The binder covered a mostly helical surface of an MmcQ/YjbR family DNA-binding protein from Alphaproteobacteria, where hydrophobic side chains lay among charged ones. The binder was a nanobody of 118 residues. Every complex described here was a computed model, and every binding outcome a prediction drawn from those models.

Target: MTTRDLTNKICASLPGSENSDPWKDVGKSADHDGPRHDVWKIGGKMYACVGSKTPGVSVKTDSIETAQMLIDVGLGTKAPYFHRSWVLLNEDVDEDELRHRLIGAYKIIRGKLTKKAQAALPPFEG

Starting nanobody: QVQLVEYGGGSVQAGGYLRLSCVASGSVSSIYSMGWYRQAPGKERELVASISSSGSTRYADSVKGRFTISRDNAKNTVYLQMNSLKPEDTAVYYCAALPRYSPTGLYWGQGTQVTVSS

The two are predicted to dock like this:
């Protein structure tokens, strides 16, 4: 199972989590030689992204300091085109680490939604 | 929750040395990375050194060759040996820990003052 497939499986399991793939909107298959993205959102806001050309998965963290520590310990690199609180996790992170970072990113972004928007989502307890 | 307590801060003259330690306690299953950050008056907090549970280290350029980080995984303790201290090293030094499975990110100590006088 690829890092993309595992990321998509985990993110799809999270309540109210939505996938966006801009290249599917042009009626072309995934085997086209264009960029393909799996963008994961909660309440319309992105929390994780898998790009077609850059290995790994970009995830939101709770602070610049957390993102830098993940980079410092070799779990990821600076996420291009994202705020410094995001990290691009390496493809070789183990499944438990990937799962915790994806769930963490989801919780951060879900928690930043208005109380009305959060109440409109399916419950999340974990 | 994790509690971090720093030891070993103090005042020394330039060229001197200090050894800091930081003990992590509380309910964590494992700590993936520990390290030291510092903040001088009027400056942003910066990484000084970090060490993973496997022993991989990173250092700020300003301290390479002078500071050494080590850890005792059994005691959840990290050490910082600071040699050839300069007045520019004057700061509050904070211990930080990243538990392997924590979704909340870093845990921080309350800090210990290091003062290097010329």
């Amino acid at each position: 199972m690829t890092t993309r497939d595992l990321t998509n499986k985990i993110c799809a399991s999270l309540p109210g989590s939505e996938n966006s793939d801009p290249w599917k909107d042009v009626g072309k298959s995934a085997d086209h030689d264009g960029p393909r993205h799996d963008v994961w959102k909660i309440g319309g806001k992105m929390y994780a992204c898998v790009g077609s050309k850059t290995p790994g998965v970009s995830v939101k963290t709770d602070s610049i300091e957390t993102a830098q520590m993940l980079i410092d310990v070799g779990l990821g690199t600076k996420a291009p085109y994202f705020h410094r609180s995001w990290v691009l996790l390496n493809e070789d992170v183990d499944e438990d680490e990937l799962r915790h970072r994806l769930i963490g990113a989801y919780k951060i972004i879900r928690g930043k939604l208005t109380k009305k928007a959060q109440a409109a989502l399916p419950p999340f307890e974990g | 929750q994790v509690q971090l307590v720093e030891y070993g801060g103090g005042s020394v003259q330039a060229g001197g040395y200090l050894r800091l330690s930081c003990v992590a306690s509380g309910s964590v299953s494992s700590i993936y990375s520990m390290g030291w950050y510092r903040q001088a008056p009027g400056k942003e907090r910066e990484l000084v050194a970090s060490i993973s549970s496997s022993g991989s280290t990173r250092y700020a350029d300003s301290v390479k060759g002078r500071f050494t980080i080590s850890r005792d995984n059994a005691k959840n303790t990290v050490y910082l040996q600071m040699n050839s201290l300069k007045p520019e090293d004057t700061a509050v030094y904070y211990c930080a820990a990243l538990p392997r499975y924590s979704p909340t990110g870093l845990y921080w100590g309350q800090g210990t003052q290091v003062t290097v006088s010329s």

Residues are numbered sequentially along each chain, without an antibody numbering scheme. Each step changed the baseline, meaning the best design so far. The first baseline had no reliable pose on the target.

## Step 1: R100Y

R100Y swapped a positive charge in the binder's CDR3 for an aromatic ring. The arginine had no assignable contacts. The variant ranked worse and was dropped. Its pose was also uncertain, so contacts offered no explanation.

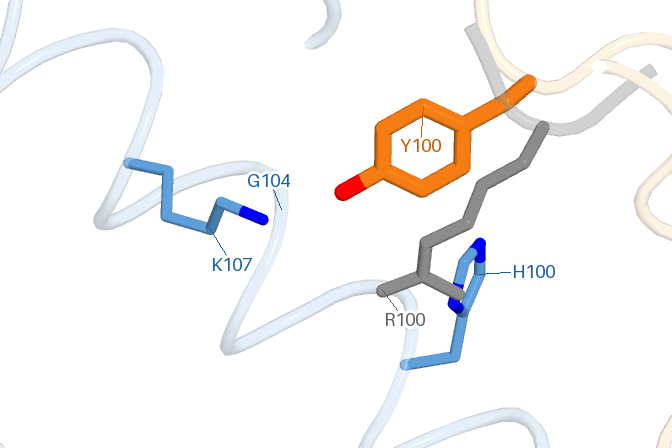
R100Y near target H100, G104 and K107, with the old binder laid onto the new pose, the old side chain gray, the new one orange and target residues blue. The close-ups each come from a single predicted structure, whose polar contacts are dashed; the text follows the consensus of the predictions, so the two can differ.

## Step 2: S50R

S50R lengthened a CDR2 serine whose partners were unknown. The ranking stayed about level, and the serine remained. The arginine lay against target M69 and formed a salt bridge with D72, but plausible contacts alone did not amount to a predicted gain.

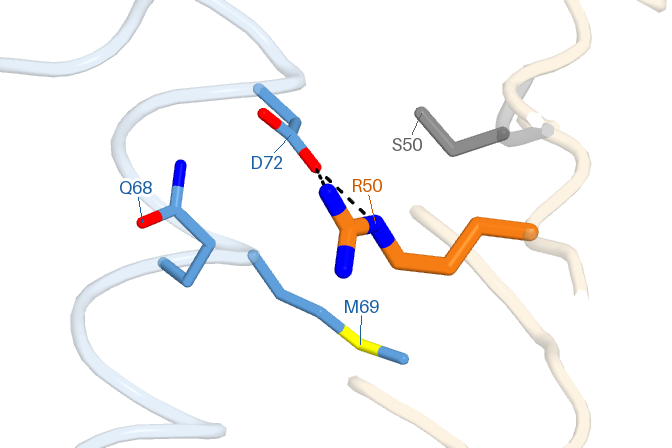
S50R with target Q68, M69 and D72.

## Step 3: L98N

L98N put a polar amide in place of a CDR3 leucine, again with no known contacts. The change was predicted to diminish binding and was discarded. No dependable pose emerged, though the loss of hydrophobic surface may have mattered.

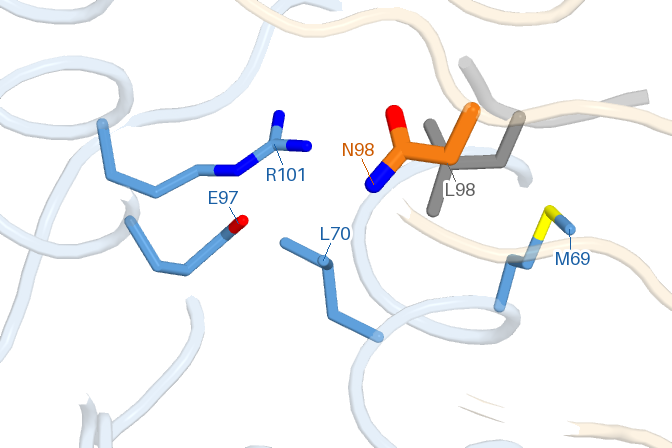
L98N with target M69, L70, E97 and R101.

## Step 4: R58D

R58D reversed the charge of a CDR2 arginine that could not yet be placed on the target. This design ranked below the baseline and was set aside. It too lacked a settled pose; possibly an acid was unwelcome near the target's own acidic residues.

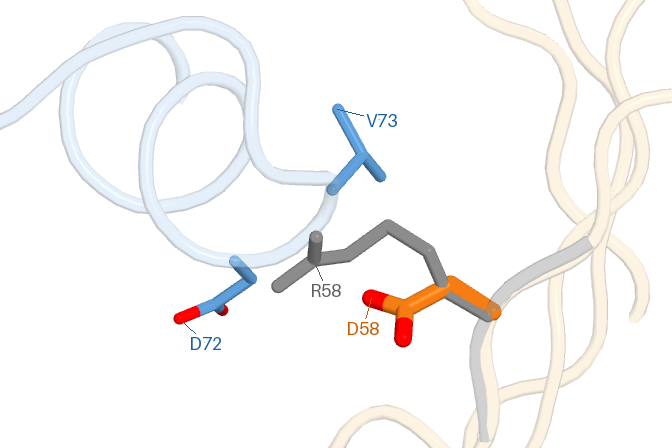
R58D near target D72 and V73, with the old binder laid onto the new pose.

## Step 5: Y32L

Y32L replaced a CDR1 tyrosine, its partners undefined, with a smaller aliphatic residue. The variant ranked better and became the baseline. The binder now had a credible pose, with L32 resting on target V73. Leucine probably fitted this hydrophobic spot more easily than a bulky ring with a polar tip.

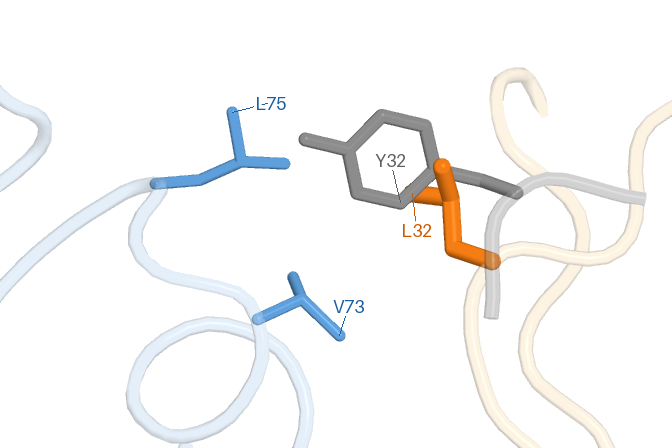
Y32L with target V73 and L75.

## Step 6: G105T and L106I

Both changes fell in CDR3. G105 had grazed target D62 and T66, while L106 lay against E65, T66 and M69 and made a backbone hydrogen bond to T66. The pair ranked far worse and was rejected. The pose became unreliable. Both new residues branch next to the backbone and may have strained the loop, but their effects could not be separated.

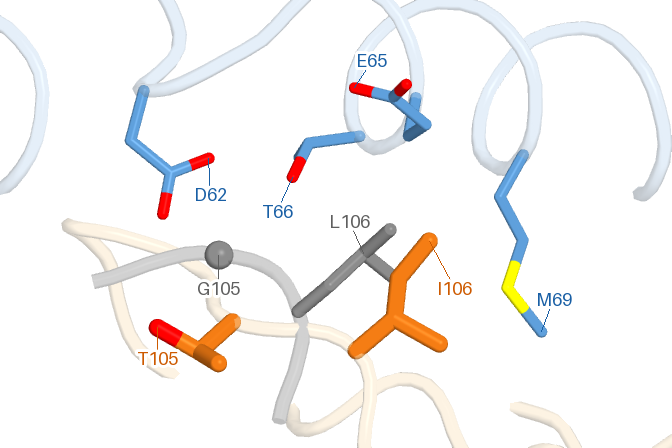
L106I and G105T with target D62, E65, T66 and M69.

## Step 7: S33R and R58F

S33 in CDR1 had brushed target M69 and V73. R58 in CDR2 had leaned on Q68 and formed a salt bridge with D72. Together, S33R and R58F were predicted to diminish binding sharply, and neither was kept. The binder could no longer be placed with confidence. Losing the charge pair, crowding position 33, or both could have been responsible.

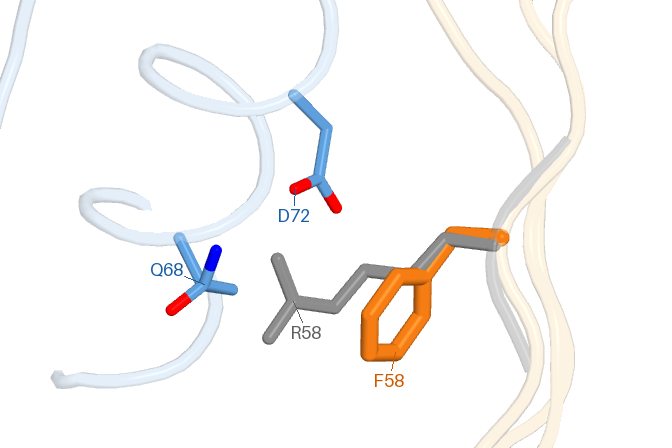
R58F near target Q68 and D72, with the variant laid onto the earlier design's pose.

## Step 8: M34T

M34T shortened a CDR1 methionine that made only glancing contact with target M69. It was predicted to boost binding and was carried forward. Threonine touched M69 just as lightly, but binder S33 settled against that residue, while L106 lost its backbone hydrogen bond to T66. The benefit may have come indirectly, from a shift in CDR1.

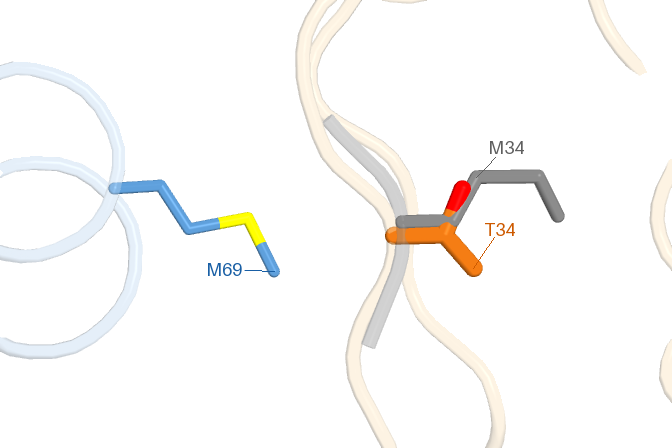
M34T with target M69.

## Step 9: L98A

In the baseline, binder L98 nestled against target M69, L70 and V73. L98A trimmed it to a methyl group. The result ranked far worse, so leucine stayed. No trustworthy pose remained, probably because alanine was too short to cover this hydrophobic patch.

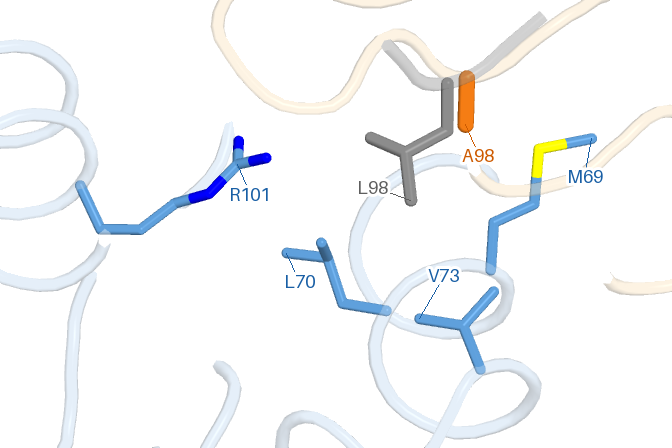
L98A with target M69, L70, V73 and R101.

## Step 10: L98F and G105P

L98F enlarged the residue on target M69, L70 and V73, and G105P stiffened the glycine that skimmed D62 and T66. Predicted binding fell steeply, and the pair was abandoned. The pose was again uncertain. The ring may have fitted poorly, or proline may have forbidden a backbone shape that glycine allowed.

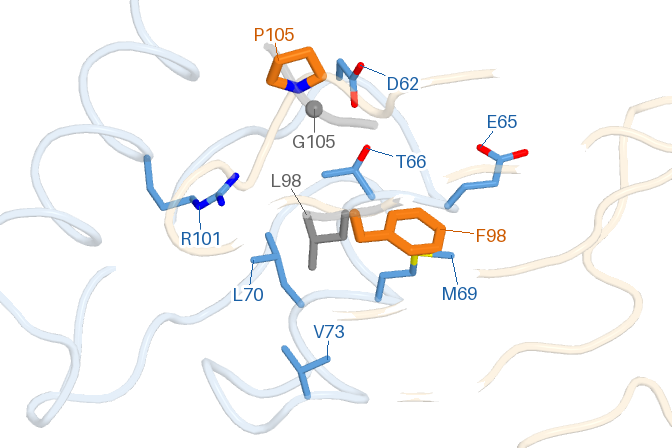
L98F and G105P near target D62, T66, M69, L70 and V73, with the variant laid onto the earlier design's pose.

## Step 11: L106F

L106F, made alone, replaced the CDR3 leucine lying across target E65, T66 and M69. It ranked far below the baseline and was not retained. The model lost its defined pose, suggesting that this site needed the shape of leucine as well as its hydrophobicity.

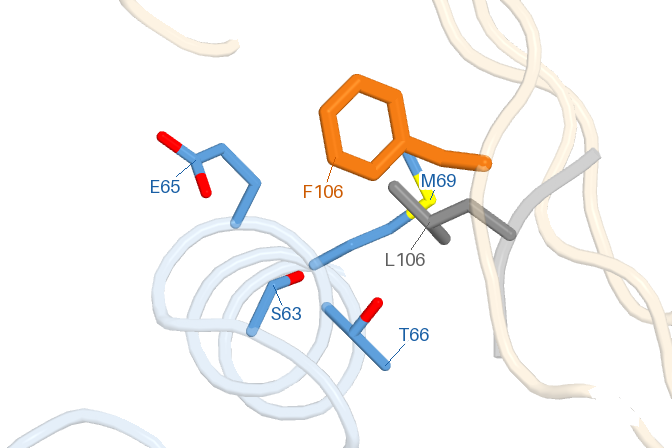
L106F with target S63, E65, T66 and M69.

## Step 12: P103Y

P103Y exchanged a CDR3 proline that sat against target H100 for a tyrosine. This variant ranked better and took over as the baseline. Y103 kept the H100 contact and also reached target I103. Binder T104 gained a backbone hydrogen bond to target R101 as S102 lost one, and L106 recovered its bond to T66. The larger ring probably buried more surface, and removing proline may have let the loop adjust.

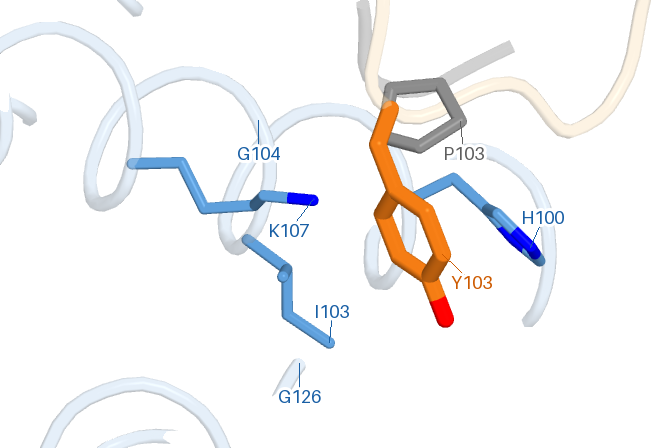
P103Y with target H100, I103, G104 and K107.

## Step 13: S54D and P99L

S54 in CDR2 had no lasting contact with the target, and P99 in CDR3 made a backbone hydrogen bond to target R101. S54D and P99L together were predicted to boost binding, and both entered the baseline. D54 still had no steady partner, L99 kept the bond, and binder S102 regained its own to R101. A more pliable CDR3 might explain this, but neither change was tested alone.

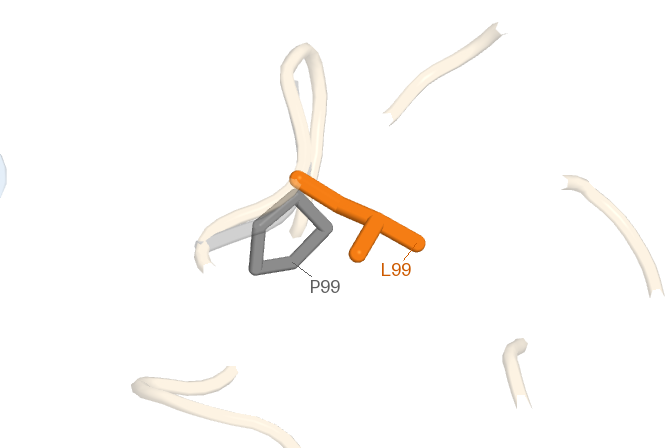
P99L, with no target residue close enough to be drawn.

## Step 14: T104K

T104K added a positive charge at a CDR3 position joined to target R101 by a backbone hydrogen bond. Predicted binding was essentially unchanged, and threonine was retained. Lysine made the same bond, which suggested that the side chain mattered little here.

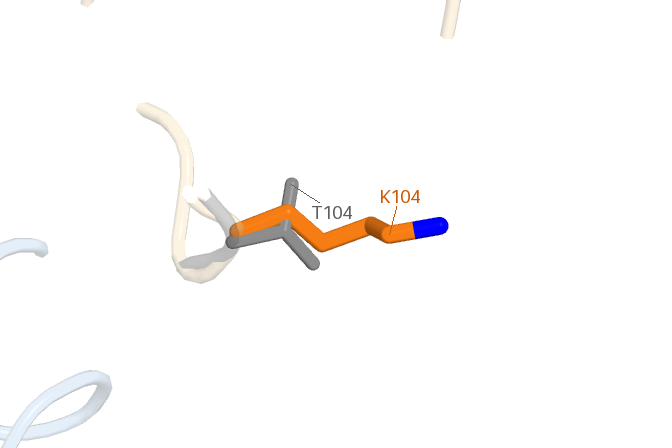
T104K, with no target residue near enough to be shown.

## Step 15: Y101I

Y101I altered a CDR3 tyrosine that lay along target D94, D96, E97 and H100, with a hydrogen bond to D94 and backbone hydrogen bonds to E97 and H100. The variant ranked far worse and was discarded. Isoleucine only grazed H100, and binder L106 lost its bond to T66. Lacking both the broad ring and the hydroxyl, it was probably a poor match for this polar, acidic surface.

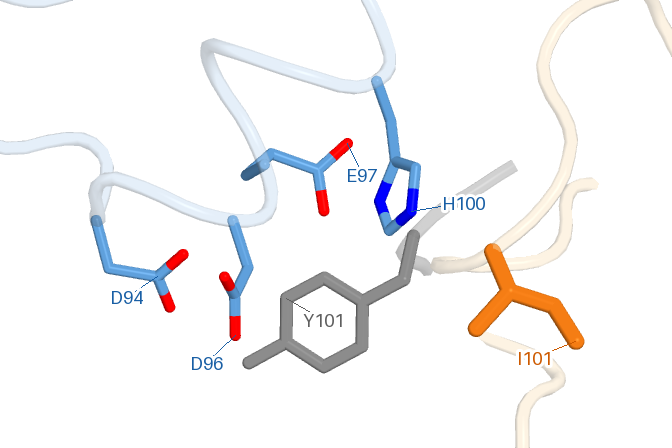
Y101I with target D94, D96, E97 and H100.

## Step 16: L98W

L98W placed the largest side chain where leucine met target M69, L70 and V73. It was predicted to diminish binding greatly, and the baseline stood. No convincing pose was found. Tryptophan was presumably too bulky for a site that seemed to select for shape.

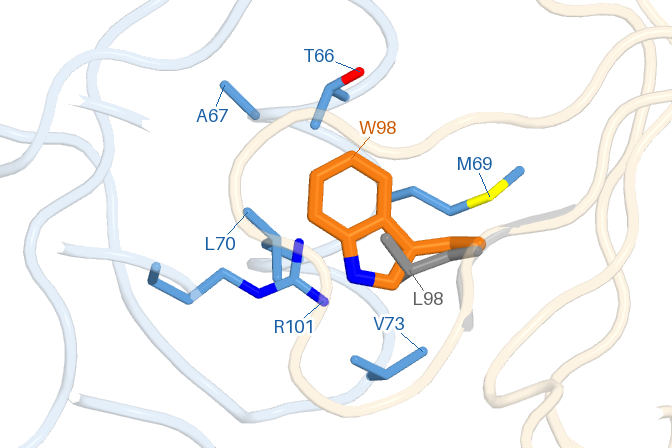
L98W near target T66, M69, L70 and V73, with the variant laid onto the earlier design's pose.

## Step 17: A96F and L98T

In CDR3, A96F enlarged an alanine at the edge of target M69, while L98T put a small polar residue on M69, L70 and V73. The combination ranked far worse and was dropped, its pose unresolved. This was consistent with the other replacements of L98, although crowding by F96 could also have contributed.

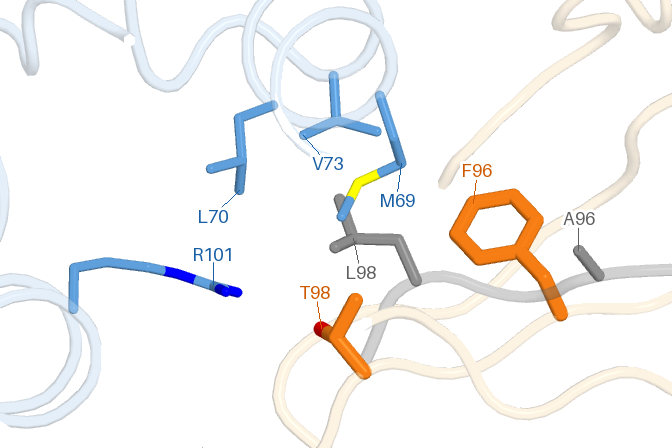
L98T and A96F with target M69, L70, V73 and R101.

## The best design and what the target favored

The best design came from step 13 and carried Y32L, M34T, S54D, P99L and P103Y. It ranked far better than the start and had a confidently predicted interface.

Final nanobody: QVQLVEYGGGSVQAGGYLRLSCVASGSVSSILSTGWYRQAPGKERELVASISSDGSTRYADSVKGRFTISRDNAKNTVYLQMNSLKPEDTAVYYCAALLRYSYTGLYWGQGTQVTVSS

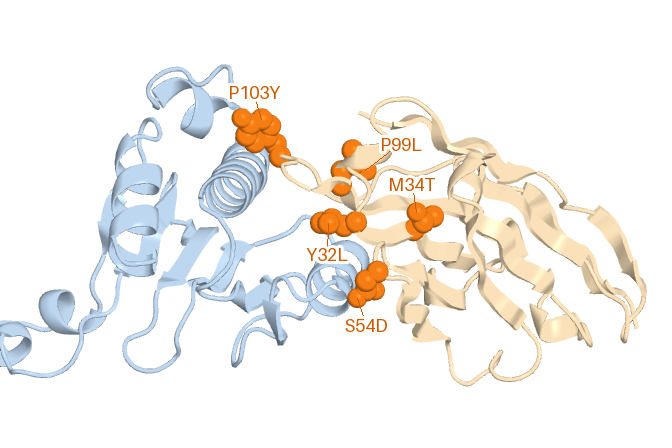
The final complex, with the target pale blue, the binder pale orange and the side chains that differ from the start as orange spheres.

The predictions favored medium-sized aliphatic side chains over the target helix bearing T66, M69, L70 and V73, supplied by binder L32, L98 and L106. On the neighboring stretch they favored tyrosines: binder Y101 against target D94, D96, E97 and H100, and Y103 against H100 and I103. Backbone hydrogen bonds tied binder positions 99, 102 and 104 to target R101, and position 104 accepted threonine or lysine.

Arginines met the target's acids, with binder R58 pairing with D72 and framework R45 with E65. Framework Y37 and W108 also contacted E65, though none of these three framework positions was varied.

The predictions argued against shrinking, enlarging or adding polarity to L98, placing phenylalanine at 106, or trading Y101 for isoleucine. They also favored keeping R100 and R58 and, less certainly because they changed only in pairs, the small residues S33, A96 and G105.